The target was a bacterial bacteriocin immunity protein.

Target sequence: MKKMTKKELIELVKKIKNCEGSEEEIDDMIDILEKNIIYPDISNLIFYDEKTPEEIIDIALAYKAIQL

Starting nanobody, numbered sequentially along the chain: QVQLVESGGGSVQAGGSLRLSCAASGYTFSNKVVGWFRQAPGKEREGVAALVTRLGTAYYADSVKGRFTVSLDNAKNTVYLQMNSLKPEDTALYYCAADSGYISYDSDVEEFFYWGQGTQVTVSA

Predicted complex (target, then binder):
Amino acid sequence: MKKMTKKELIELVKKIKNCEGSEEEIDDMIDILEKNIIYPDISNLIFYDEKTPEEIIDIALAYKAIQL
Amino acid sequence: QVQLVESGGGSVQAGGSLRLSCAASGYTFSNKVVGWFRQAPGKEREGVAALVTRLGTAYYADSVKGRFTVSLDNAKNTVYLQMNSLKPEDTALYYCAADSGYISYDSDVEEFFYWGQGTQVTVSA
Repeated sequence: MKKMTKKELIELVKKIKNCEGSEEEIDDMIDILEKNIIYPDISNLIFYDEKTPEEIIDIALAYKAIQL
Repeated sequence: QVQLVESGGGSVQAGGSLRLSCAASGYTFSNKVVGWFRQAPGKEREGVAALVTRLGTAYYADSVKGRFTVSLDNAKNTVYLQMNSLKPEDTALYYCAADSGYISYDSDVEEFFYWGQGTQVTVSA
């Protein structure tokens, strides 16, 4: 899997939140995101929180920093 | 060229306080994730605190929660780590780390951040 930039991951979250694609395509995007970001239940942050995609990615990075 | 310069380290007795500073050049801390890490001799580097500057939200390792506070002074483009109630276990080289804009599924945390050279904190019993 190639390295994704922060901007690319933000765009991926935007597409997921906006349901841009078939159910299978959205599931694939979530899988890609979960493989790139270590954050428990990132789907809850995406779908059930009022955070923007930028805020979501920043929160996940901060969690990664502390978990190391 | 991004440069992060830590300062404020030193020696202190247990129970004391120190304030670390991280000044940046070629980099602006706004809308970034900034972290403090530490590494004791013979141990792996560990995350101590992280600040999501977009939200003003801070996260802390359990070992320092309630004792350390991370903050940002936007005007000085400087991040601080206030360390209170210091313990000998806090002895380490402390690094400032700033969001590089890259994330990799398979990488060390080093690729996620630009790093300073570190400032030594020594806490004697």

All structures and binding effects described here were computed rather than measured.

## Variant 1: Tyr59Arg and Asp99Tyr

In the starting template, CDR2 Tyr59 touched target Ala62, while CDR3 Asp99 met Leu61 and formed a salt bridge with Lys6. The variant was predicted to bind worse. Arg59 additionally reached target Tyr63 and Ile66, but Tyr99 could not keep the salt bridge, a plausible cost.

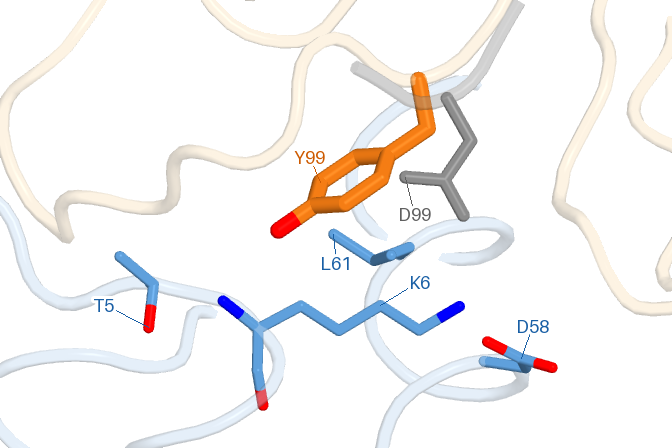
Asp99Tyr near target Lys6, Asp58 and Leu61, with the old side chain gray, the new one orange and target residues blue. Here and below, any dashes link polar atoms that lie close in one sampled model; the discussion ignores those that don't recur across predictions.

## Variant 2: Val33Arg and Ser104Pro

CDR1 Val33 sat against target Asp58, Leu61 and Ala62, and CDR3 Ser104 against Lys3. These edits were predicted to be severely damaging. No reliable complex emerged; arginine may have crowded the helix, or proline distorted the loop.

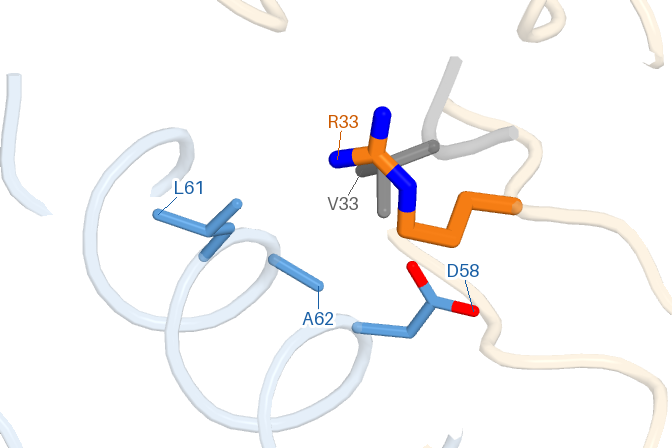
Val33Arg beside target Asp58, Leu61 and Ala62.

## Variant 3: Asp99Val and Phe113Trp

Asp99 paired with target Lys6, and CDR3 Phe113 covered Leu61 and Ala65. The result was a poorer predicted binder. Val99 only grazed Leu61, Trp113 retained just Ala65, and the nanobody shifted, losing Gly101's backbone hydrogen bond to target Lys6. Losing the salt bridge may have loosened CDR3.

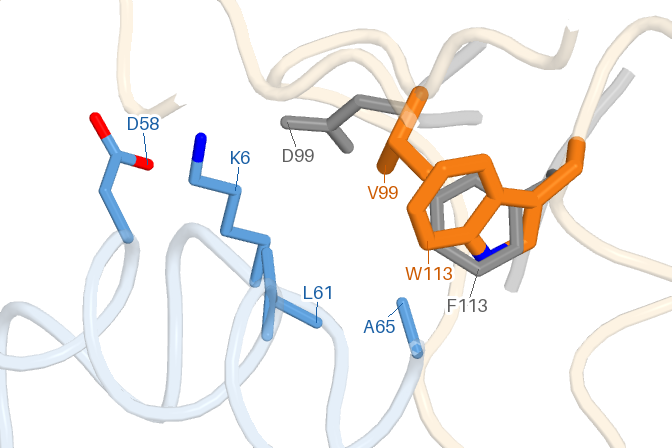
Asp99Val and Phe113Trp with target Lys6, Asp58, Leu61 and Ala65.

## Variant 4: Val33Asp, Arg54Ile and Asp99Asn

Val33 and CDR2 Arg54 both met target Asp58, the latter through a salt bridge, while Asp99 paired with Lys6. Predicted binding was far worse, and the binder's placement was uncertain. Removing these charge pairs while putting an acid near Asp58 was probably unfavorable.

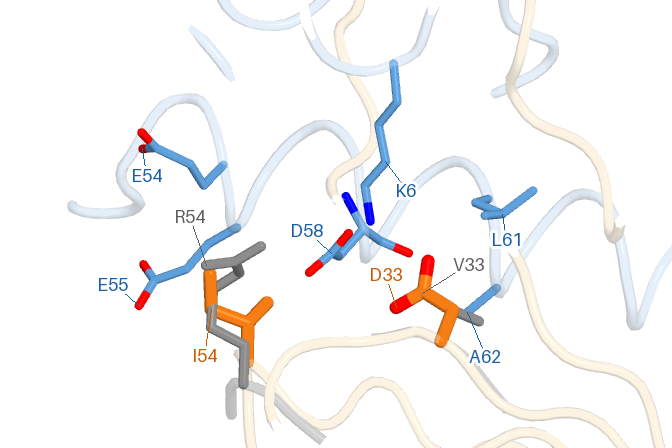
Arg54Ile and Val33Asp, overlaid on the earlier pose, near target Lys6, Glu54, Glu55 and Asp58.

## Variant 5: Val33His, Ser104Gln and Phe113Met

Val33 and Phe113 shared target Leu61, and Ser104 touched Lys3. The combination was predicted to be strongly deleterious. With no dependable model the cause was unclear, though histidine may have been too large and polar for Val33's site.

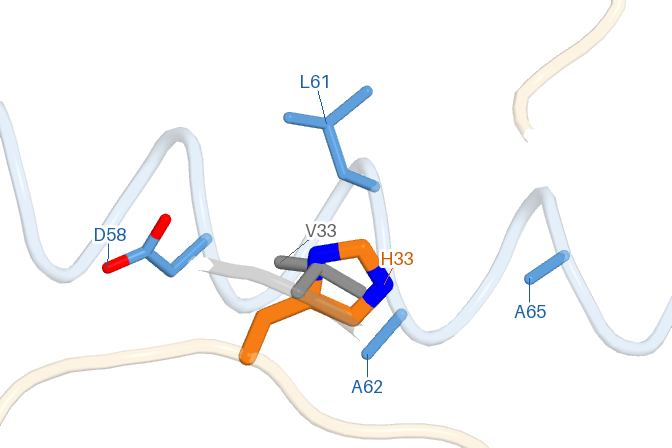
Val33His with target Asp58, Leu61, Ala62 and Ala65.

## Variant 6: Tyr59Glu and Asp99Glu

Tyr59 rested on target Ala62, and Asp99 paired with Lys6 near the like-charged Asp58. This variant was predicted to bind better and became the template. Both glutamates kept those contacts, while binder Glu111 gained a salt bridge to target Lys64 and Phe113 lost contact. The longer acid at 99 may have suited Lys6, but neither edit was tested alone.

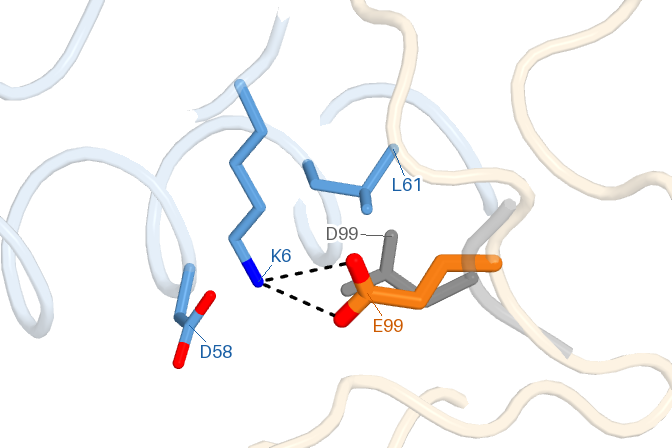
Asp99Glu with target Lys6, Asp58 and Leu61.

## Variant 7: Leu55Lys and Tyr105Asp

CDR2 Leu55 lay against target Lys51, Glu55 and Ile59, whereas CDR3 Tyr105 only brushed Met1 and Lys35. The edits were predicted to be damaging. Asp105 contacted Met1 and Lys35, and Lys55 formed a salt bridge with Glu55 but left Lys51 and Ile59. An exposed charge pair may not have repaid the lost hydrophobic contact.

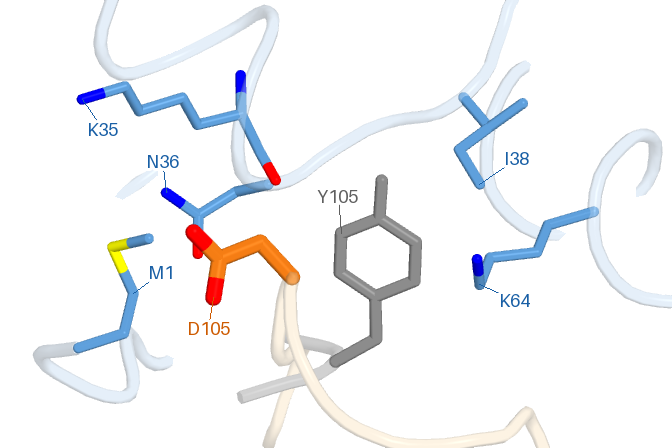
Tyr105Asp near target Met1, Lys35, Asn36 and Lys64.

## Variant 8: Asp108Pro and Phe112Leu

In CDR3, Asp108 had no consistent target contact, and Phe112 touched Leu61 and Ala65. The pair was predicted to be beneficial and was carried forward. Leu112 met target Leu61 and Lys64, and binder Ile103 reached Leu61, although Glu111 lost its Lys64 salt bridge. Pro108 made no lasting contact but may have stiffened the loop.

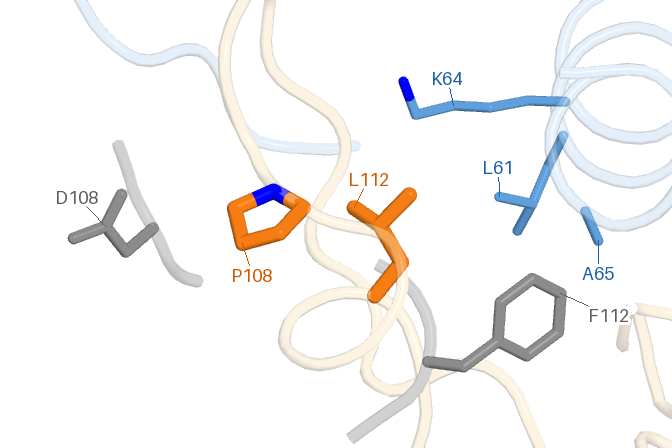
Phe112Leu and Asp108Pro with target Leu61, Lys64 and Ala65.

## Variant 9: Glu59Tyr and Ser104Leu

Glu59 now touched target Ala62, Tyr63 and Ile66 and hydrogen-bonded to Gln67; Ser104 touched Lys3. The variant was predicted to bind worse. Leu104 kept Lys3, but Tyr59 retained only Ala62, suggesting that glutamate better suited this end of the helix.

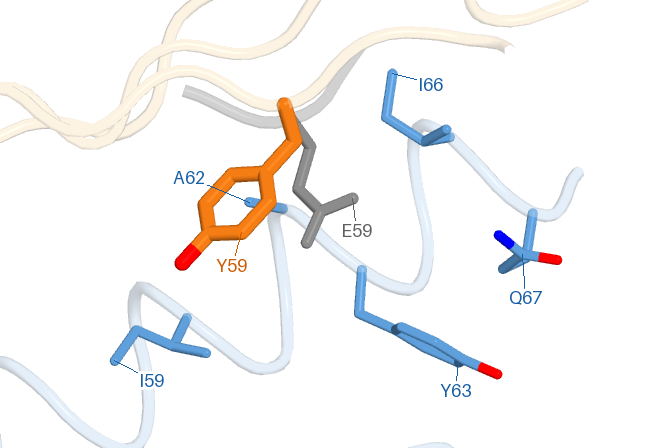
Glu59Tyr beside target Ala62, Tyr63, Ile66 and Gln67.

## Variant 10: Tyr102Arg and Tyr105His

CDR3 Tyr102 hydrogen-bonded to target Lys3, and Tyr105 touched Met1, Lys35 and Asn36. The substitutions gave a poorer predicted binder. His105 made new hydrogen bonds and reached target Ile37 and Ile38, but Arg102 lost steady contact, perhaps repelled by the lysine-rich N-terminus.

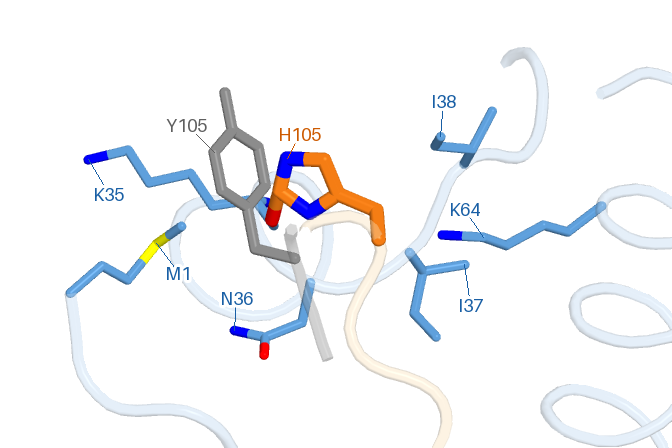
Tyr105His with target Lys35, Asn36, Ile37, Ile38 and Lys64.

## Variant 11: Val33His and Ser104Lys

Val33 still faced target Asp58, Leu61 and Ala62, and Ser104 faced Lys3. These edits were predicted to be highly deleterious, yielding no trustworthy complex. Every Val33 replacement had ended this way, suggesting a tight, nonpolar site, although other edits always accompanied it.

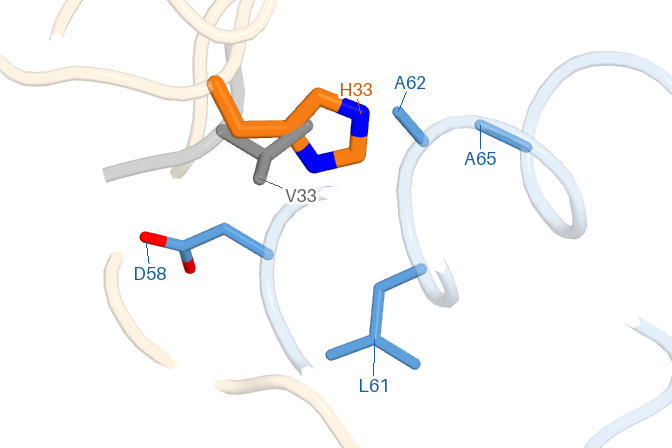
Val33His against target Asp58, Leu61, Ala62 and Ala65.

## Variant 12: Leu55Ala, Glu59Tyr and Tyr105Leu

Leu55 covered target Lys51, Glu55 and Ile59, Glu59 spanned Ala62 to Gln67, and Tyr105 met Met1, Lys35 and Asn36. The variant was predicted to bind much worse. Leu105 moved to target Ile37 and Leu61, but Ala55 scarcely reached Glu55 and Tyr59 kept only Ala62. The CDR2 losses probably outweighed any gain.

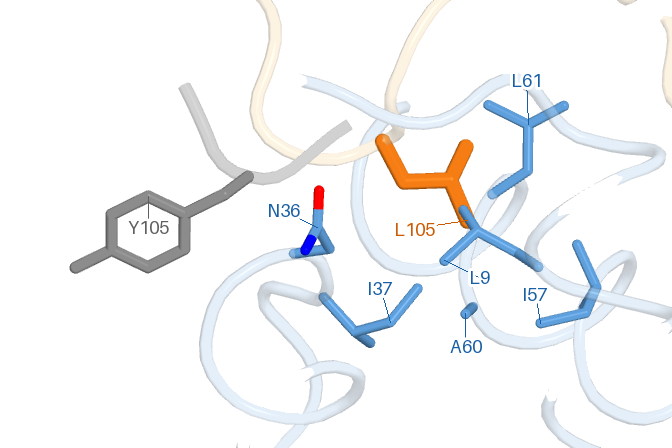
Tyr105Leu, with the old binder overlaid on the new pose, near target Leu9, Ile37 and Leu61.

## Variant 13: Gly101Asp, Tyr105Phe and Glu111Asp

Gly101 shared a backbone hydrogen bond with target Lys6, Tyr105 lay by Met1, Lys35 and Asn36, and Glu111 paired with Lys3. Predicted to be advantageous, this set became the template. Neither aspartate held a steady contact. Phe105, however, settled among target Leu9, Ile37, Ile57, Ala60 and Leu61, taking over from binder Ile103, and formed a backbone hydrogen bond with Met4. Burying a ring without its hydroxyl was a likely benefit, though it was not isolated.

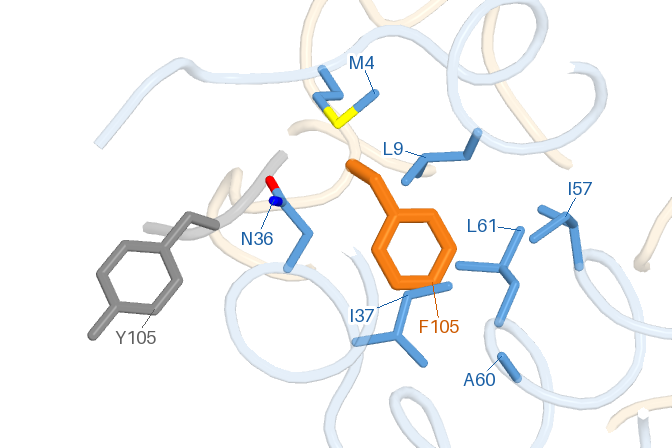
Tyr105Phe, with the old binder overlaid on the new pose, among target Met4, Leu9, Ile37, Ile57, Ala60 and Leu61.

## Variant 14: Arg54Tyr, Glu99Gln and Leu112Asn

Arg54 and Glu99 formed salt bridges with target Asp58 and Lys6, respectively, and Leu112 touched Leu61 and Lys64. A far poorer predicted binder resulted. Tyr54 and Gln99 both hydrogen-bonded to Asp58, and Asn112 kept only Leu61. Neutral hydrogen bonds apparently could not replace the charge pairs.

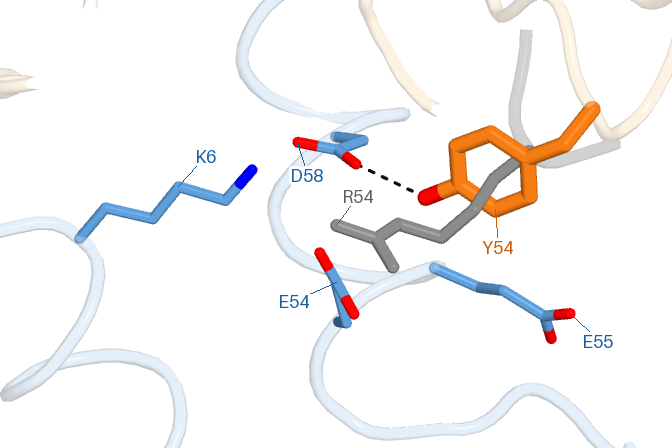
Arg54Tyr with target Lys6, Glu54, Glu55 and Asp58.

## Variant 15: Ser104Thr and Val109Thr

Ser104 touched target Lys3, and CDR3 Val109 touched Lys64. The edits were predicted to be neutral, and the template was retained. Thr104 added target Met4, while Thr109 and binder Ser107 lost Lys64, changes that may have offset each other.

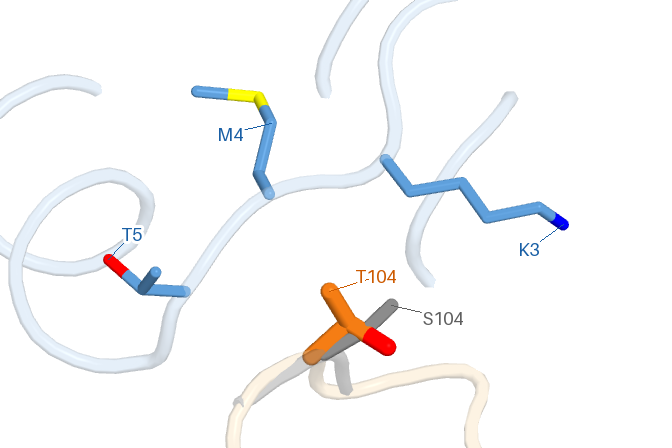
Ser104Thr beside target Lys3, Met4 and Thr5.

## Variant 16: Val52Tyr and Ser104Ala

CDR2 Val52 abutted target Asp58, and Ser104 met Lys3. The variant was predicted to bind far worse. Ala104 kept Lys3, but Tyr52 lay against Ile59 and Ala62, and binder Glu59 lost target Ala62, Tyr63 and Gln67. The larger ring probably pushed CDR2 away from the helix.

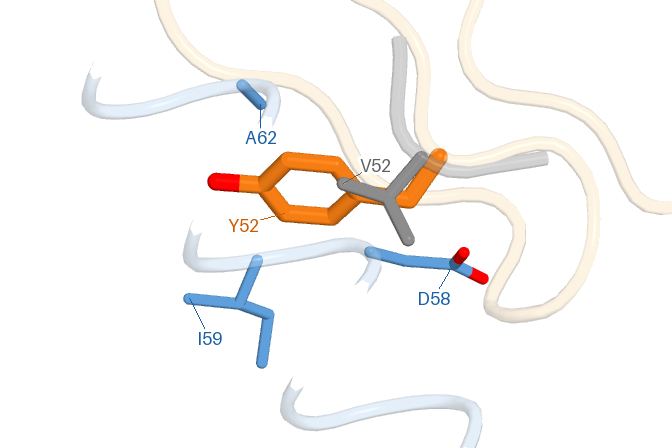
Val52Tyr with target Asp58, Ile59 and Ala62.

## Final design and target preferences

Variant 13 was the best overall, a far better predicted binder than the start, with a confidently modelled interface. It carried Tyr59Glu, Asp99Glu, Gly101Asp, Tyr105Phe, Asp108Pro, Glu111Asp and Phe112Leu.

Final sequence: QVQLVESGGGSVQAGGSLRLSCAASGYTFSNKVVGWFRQAPGKEREGVAALVTRLGTAEYADSVKGRFTVSLDNAKNTVYLQMNSLKPEDTALYYCAAESDYISFDSPVEDLFYWGQGTQVTVSA

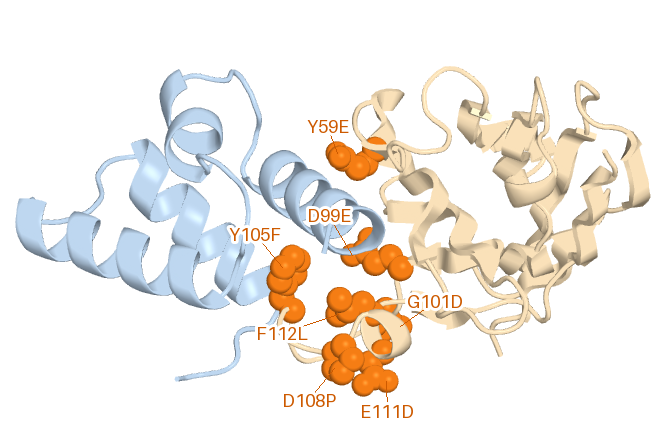
The final complex, with the target pale blue, the binder pale orange and changed side chains as orange spheres.

Although edits were always combined, the predictions favored a consistent pattern. Along the target's C-terminal helix, they favored compact valines at binder positions 33 and 52, leucine at 55 against Ile59, glutamate at 59 by Gln67, and hydrophobic residues at 112 and 113 over Leu61. They also favored arginine at 54 for target Asp58, an acid at 99 for Lys6, and phenylalanine at 105 in the pocket lined by Leu9, Ile37 and Leu61. They argued against bulky or polar residues at 33, a large ring at 52, a small or charged residue at 55, and loss of the charge at 54 or 99.